Designing a minibinder against TorT

This site on TorT, the periplasmic protein of the Vibrio TMAO reductase system, poses a mixed chemical problem. It combines a strand, whose backbone can form hydrogen bonds, with helices and loops that carry both oily and charged side chains. A binder must cover the oily surface without leaving buried polar groups unpaired.

Target sequence, possibly one domain of TorT: SGDLPVFATVNQLVLNEHQRPQLKGSVGVDWYWMGYQAGRYLATKHPAGSGVVQVALLLGPNNRGGTKPVLQGFNAAVQDSDVKVVVHLSADNDKELQRNLVQQVIETQTIDYIIGSAVAIEAAISELRSSGKSQQIGLVSTYLSHGVYRGLLRHKVEFAPTDQMVKQGRLSVEQAVQFLRSVP

Starting binder, 66 residues: STRTERQPFDDGDGIVELLVEIDPARKRLTAVLPDGSNLTARLVRDGPREFLFVRVDDRILVLRLN

Co-folded model of the target and the binder:
């Protein structure tokens, strides 16, 4: 057969994402959907009346890339839930800058989750381990990277969405889907 | 009817072989990972859009296909 597992397929696409940041032709990433999915995950776990959870947002640079539509989607998804944003910090998606924001959040705030860019979440995996807070603070990414993928498999990250650019030549993911679409 | 197949799986550090249970009628695939975690993947259609929902115990990956 030679059919690839879903995680192997997604892993291959993530490993090449740095080299192919815009895989859709004229259609960009639906960042609103990405933020909405992250918010839906949390709102489903923490519906109104279930007990307020406090979250920090580290979504990347202010007013650039997908940060604004991600925030809009996230807010739409959680507005009628017990998910409360208590801090929202911005910086370029640079490893050191995001690590500094994570350190600031965990040192100055009482929070149950960090929602962030893949860069922020990768930094948070390391910082929570170093500070002994891995069991206390959950991590939710707004997109997939290799580091986030490994985090999902190793129970460090709770959720990530991905908007595969399916239009052109997405062989590994398409192989898994074709396999699952076949009917005996 | 469901069936079982052997499939390669990249666990992030290398390739391992998994026994995968396939339920085409439910568009569902399940497996037990080497660490004992349960993996489920489902193909879900919502109007013209399709999603692949992957769950590993309590961890979730949602893949938008179109």
């Amino acid at each position: 057969s030679g059919d690839l597992p879903v995680f192997a397929t997604v892993n291959q696409l993530v490993l090449n994402e740095h080299q192919r940041p815009q895989l859709k032709g004229s259609v960009g990433v639906d960042w609103y959907w990405m933020g909405y999915q992250a918010g839906r995950y949390l709102a489903t776990k923490h519906p109104a009346g279930s007990g307020v959870v406090q979250v920090a947002l580290l979504l990347g640079p202010n007013n650039r890339g997908g940060t604004k539509p991600v925030l809009q989607g996230f807010n739409a998804a959680v507005q009628d839930s017990d998910v409360k944003v208590v801090v929202h910090l911005s910086a370029d998606n640079d490893k050191e800058l995001q690590r500094n924001l994570v350190q600031q959040v965990i040192e100055t705030q009482t929070i149950d989750y960090i929602i962030g860019s893949a860069v922020a979440i990768e930094a948070a995996i390391s910082e929570l381990r170093s500070s002994g807070k891995s069991q206390q603070i959950g991590l939710v990414s707004t997109y997939l990277s290799h580091g986030v993928y490994r985090g999902l498999l190793r129970h460090k990250v709770e959720f990530a969405p991905t908007d595969q650019m399916v239009k052109q030549g997405r062989l590994s993911v398409e192989q898994a889907v074709q396999f699952l679409r076949s009917v005996p | 009817s469901t069936r079982t197949e052997r499939q390669p799986f990249d666990d992030g550090d290398g390739i391992v072989e998994l026994l995968v249970e396939i339920d085409p009628a439910r568009k569902r695939l399940t497996a037990v990972l080497p660490d004992g975690s349960n993996l489920t993947a489902r193909l879900v259609r919502d109007g013209p859009r399709e999603f692949l929902f992957v769950r590993v115990d309590d961890r979730i990956l949602v893949l938008r296909l179109n």

All structures here, and every gain or loss, are estimated by computation rather than measured. Each step alters the running best, initially the starting binder. Target residues are always introduced as such, and all others are the binder's.

Step 1. Problem: What does E5F do in the binder's first strand? Solution: Predicted affinity falls. E5 rests against target F179, so an aromatic partner is chemically plausible, but the variant cannot be placed reliably and its contacts are unknown.

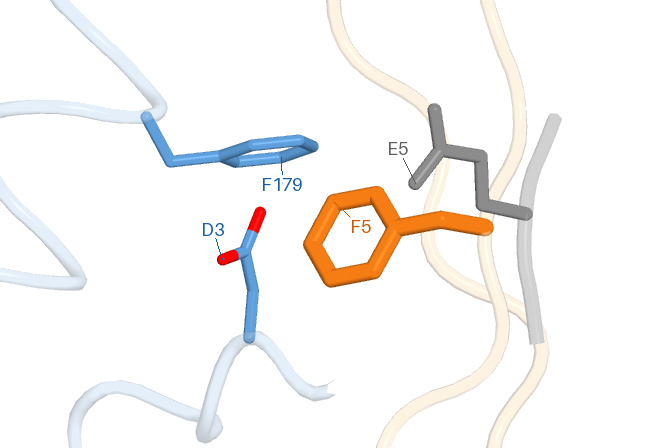
E5F is overlaid on the earlier pose, with the old side chain gray, the new one orange, and target D3 and F179 blue. Here and below, any dashes link polar atoms that lie close in one sampled model; a bond that most other predictions lack is treated as absent in the text.

Step 2. Problem: How do the loop replacements P24I and D58A fare together? Solution: They come out behind in the prediction. P24 contacts target V183, while D58 grazes target Y41, H155 and E158. The variant has no dependable pose, and losing proline's rigidity cannot be separated from losing aspartate's charge.

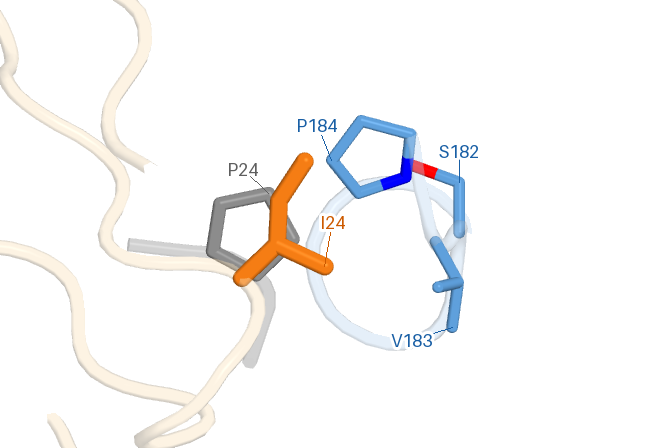
P24I is overlaid on the earlier pose beside target S182, V183 and P184.

Step 3. Problem: What follows from F9H in strand 1? Solution: The modelled interface deteriorates, leaving the binder's placement uncertain. Although F9 only brushes target L153, the smaller, more polar histidine may suit that oily neighbor less well.

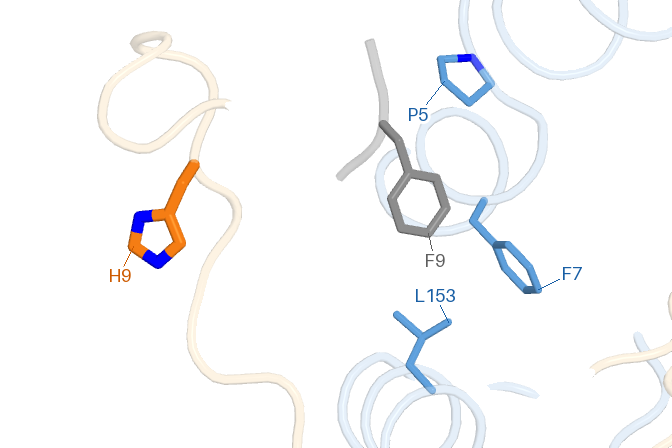
F9H is overlaid on the earlier pose near target P5, F7 and L153.

Step 4. Problem: How does L29W in strand 3 affect binding? Solution: It is expected to reduce affinity. L29 lies at the fringe of target F179 and L180. Tryptophan may be too bulky there, though no reliable pose confirms this.

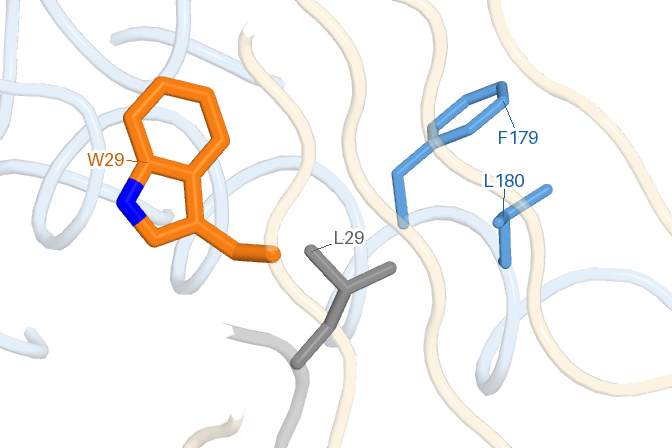
L29W appears with target F179 and L180.

Step 5. Problem: What happens with V56I in strand 5? Solution: Predicted affinity rises sharply, making this the running best. A faint contact with target H155 gives way to one with target L153, and the pose shifts. The extra carbon may favor a different seating, but so light a contact does not explain the size of the gain.

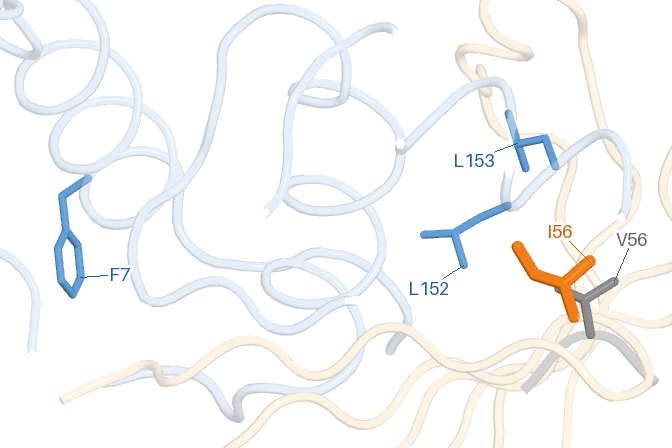
V56I appears with target F7, L152 and L153.

Step 6. Problem: With I56 carried forward, what does F9D do? Solution: Predicted affinity falls steeply. F9 now skims target Y149, L153, S172 and Q175, whereas the variant finds no convincing placement. As with histidine, a polar side chain seems a poor substitute for the phenyl ring.

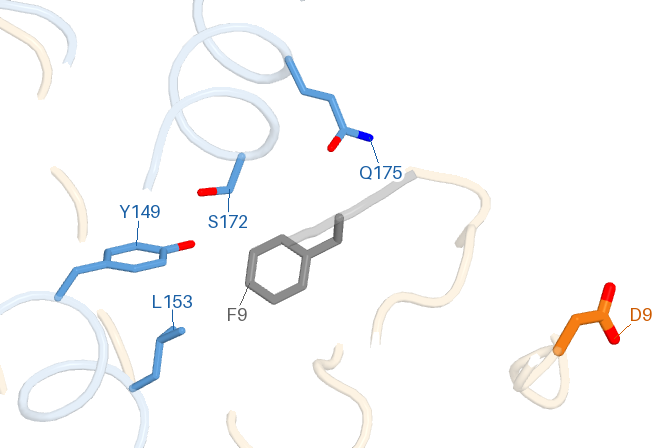
F9D is overlaid on the earlier pose among target Y149, L153, S172 and Q175.

Step 7. Problem: What comes of D10L in strand 1 with S37T in strand 4? Solution: The pair comes out far behind in the prediction. D10 makes a backbone hydrogen bond to target Y149, and S37 just reaches target H155. Leucine could in principle keep that bond, so without a trustworthy pose the cause stays open.

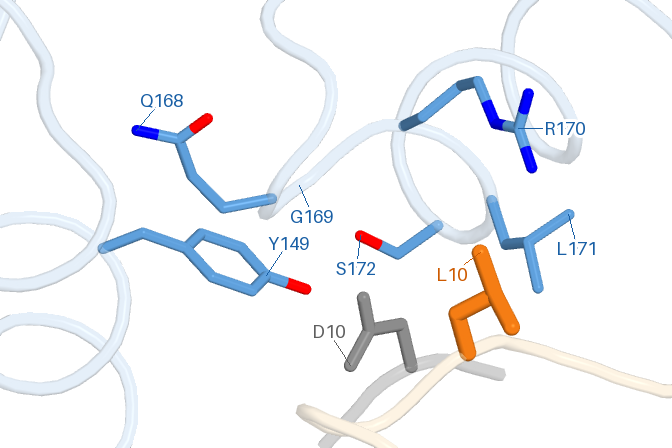
D10L is overlaid on the earlier pose near target Y149 and Q168 through S172.

Step 8. Problem: How do R3W and E5I act together in strand 1? Solution: The modelled interface deteriorates greatly. R3 has no steady partner and E5 now only grazes target F179, while both new side chains lie against that ring. The pose shifts and K27 gains a hydrogen bond to the backbone of target L180, but Q7, F51 and L63 lose contact with target F179, W33 and D163, respectively. These scattered losses may outweigh the local gains.

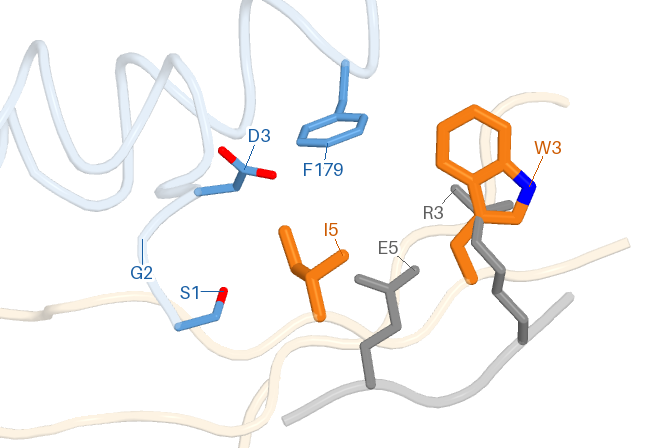
R3W and E5I appear with target S1, G2, D3 and F179.

Step 9. Problem: What does Q7I do in the same strand? Solution: It is expected to enhance affinity and joins the running best. I7 keeps glutamine's contact with target F179 and adds target Q175. As the pose shifts, P8 settles against target L171 and Q175, and R28 forms a salt bridge with target D3. A branched, nonpolar side chain plausibly seats this strand better along the target helix.

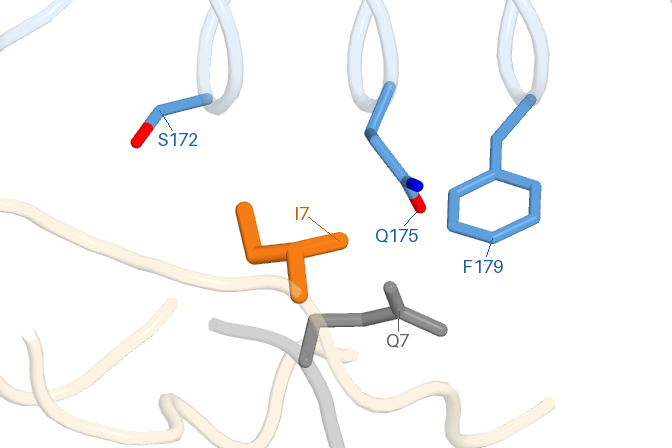
Q7I appears with target S172, Q175 and F179, the old binder overlaid on the new pose.

Step 10. Problem: What results from F9M with R42K in strand 4? Solution: Predicted affinity falls a long way, and no reliable pose emerges. Beforehand, F9 lightly meets target Y149, L153 and S172, and R42 leans on target F7. Losing the ring fits the earlier results at position 9, but R42K may also contribute.

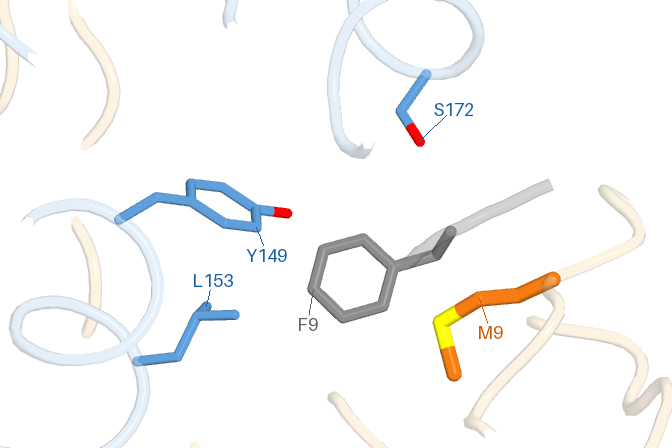
F9M is overlaid on the earlier pose beside target Y149, L153 and S172.

Step 11. Problem: How does R59Q in strand 6 fare? Solution: It comes out far behind in the prediction. R59 lies against target L152, H155 and E158, hydrogen bonding to target H155 and the backbone of target L152. Shorter, neutral glutamine probably cannot sustain this network, although the variant's placement is unresolved.

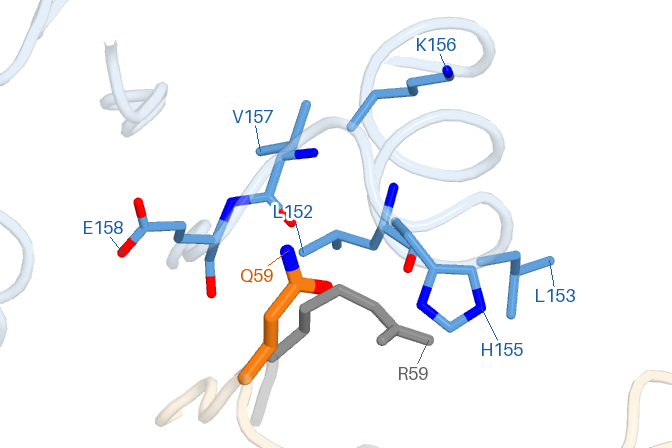
R59Q is overlaid on the earlier pose near target L152, H155 and E158.

Step 12. Problem: What do F53W in strand 5 and I60M in strand 6 do together? Solution: The modelled interface improves, and both enter the running best. F53 contacts target V10, L13 and V14, of which W53 keeps only the first. M60 retains isoleucine's packing against target Y41 and F159 and its backbone bonds to target E158 and A160. D13 and R28 lose salt bridges to target R150 and D3, and F51 leaves target V14, so the contacts do not explain the gain.

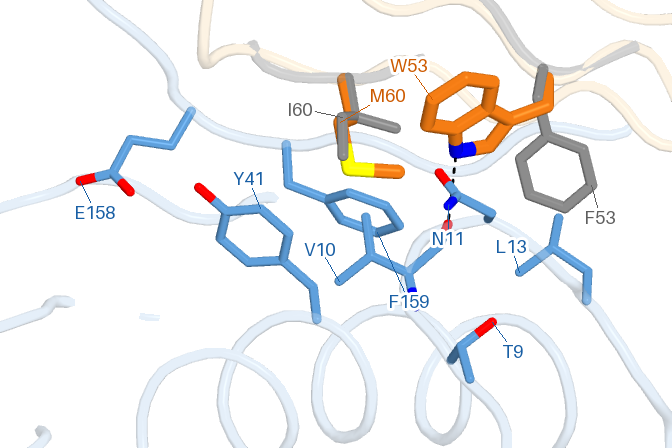
I60M and F53W appear with target V10, L13, Y41, E158 and F159.

Step 13. Problem: What does M60I do while W53 stays? Solution: Predicted affinity falls, showing that methionine contributes in this background. Position 60 keeps the same partners. Elsewhere, D10 and L63 gain contact with target Y149 and M165, while I7 loses target A176 and D35 loses its hydrogen bond to target H155. Flexible methionine may fit the aromatic neighbors more comfortably.

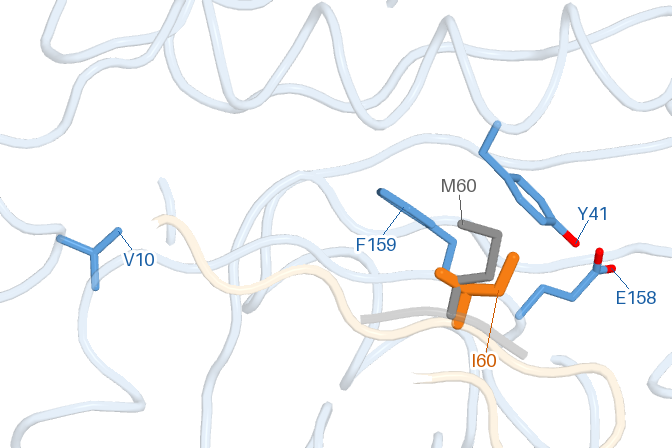
M60I appears with target V10, Y41, E158 and F159.

Step 14. Problem: What follows from R28Y in strand 3 with L61F in strand 6? Solution: The pair is expected to reduce affinity greatly. Position 28 hardly meets target L180 either way. F61 keeps leucine's contacts with target L152 and M165 but loses target L144 and A160. S37 and V62 gain contacts, while R49 loses its salt bridge to target D30, and L63 and R64 lose target V173 and D163. The rigid ring may disturb strand 6, though neither replacement is tested alone.

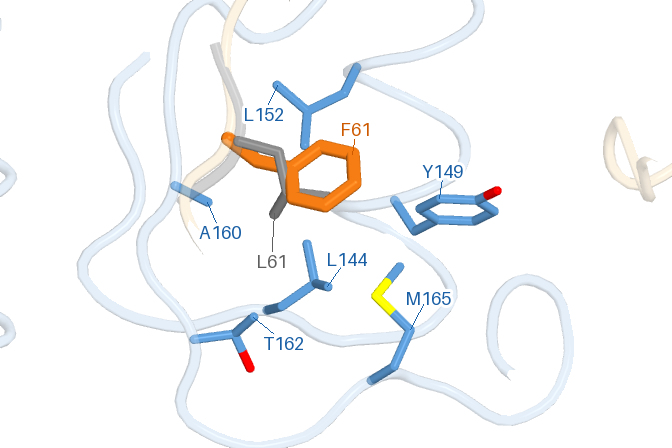
L61F appears with target L144, L152, A160 and M165.

Step 15. Problem: How does R3Y in strand 1 change the interface? Solution: The modelled interface deteriorates. R3 now hydrogen bonds to target S182, whereas tyrosine merely brushes target F179 and S182. D10 gains target Y149 and D13 regains its salt bridge to target R150, but I7 loses target S172 and A176, and F9 loses target L153. Looser packing along strand 1 may account for the decline.

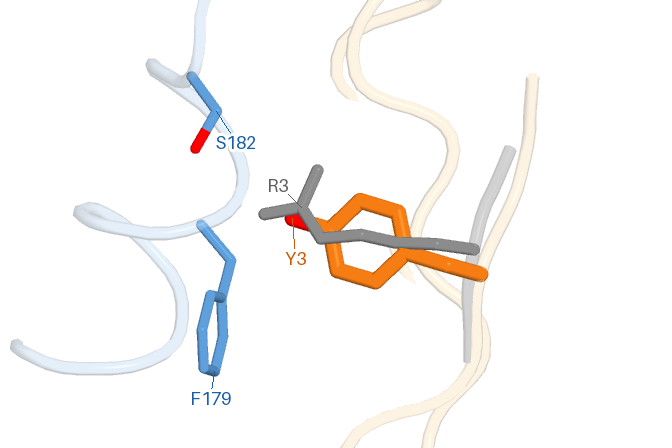
R3Y appears with target F179 and S182.

The overall best is the step 12 design, carrying Q7I, F53W, V56I and I60M. It comes out far ahead of the start in the prediction, with a confidently modelled interface.

Final binder: STRTERIPFDDGDGIVELLVEIDPARKRLTAVLPDGSNLTARLVRDGPREFLWVRIDDRMLVLRLN

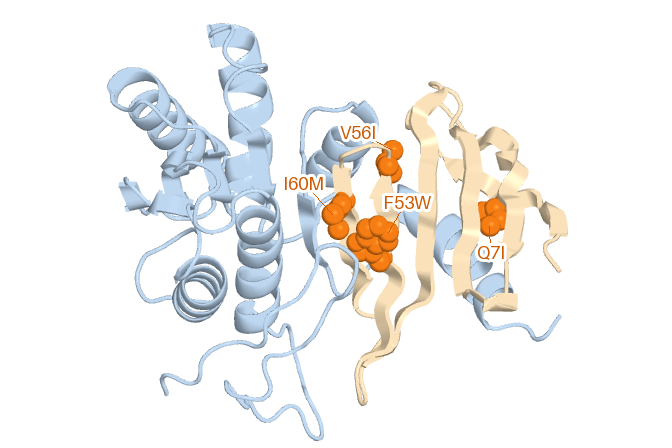
The final complex shows the target in pale blue and the binder in pale orange, with side chains that differ from the start as orange spheres.

The predictions favor a binder whose sixth strand pairs its backbone with target E158, A160 and T162 through positions 60, 62 and 64. Along it, they favor a long hydrogen bond donor in R59, flexible M60 against target Y41 and F159, and probably leucine at 61. R49, R64, D13 and E50 add salt bridges, though these positions go untested.

Strand 1 does best with nonpolar I7 against the target helix, F9 beside target L153, and polar R3 and E5. In strand 5, isoleucine is strongly preferred to valine at 56, while the separate value of W53 is unknown. The predictions argue against shortening R59, making position 9 polar, and placing aromatic rings at 3, 5 or 29 simply because target F179 is nearby.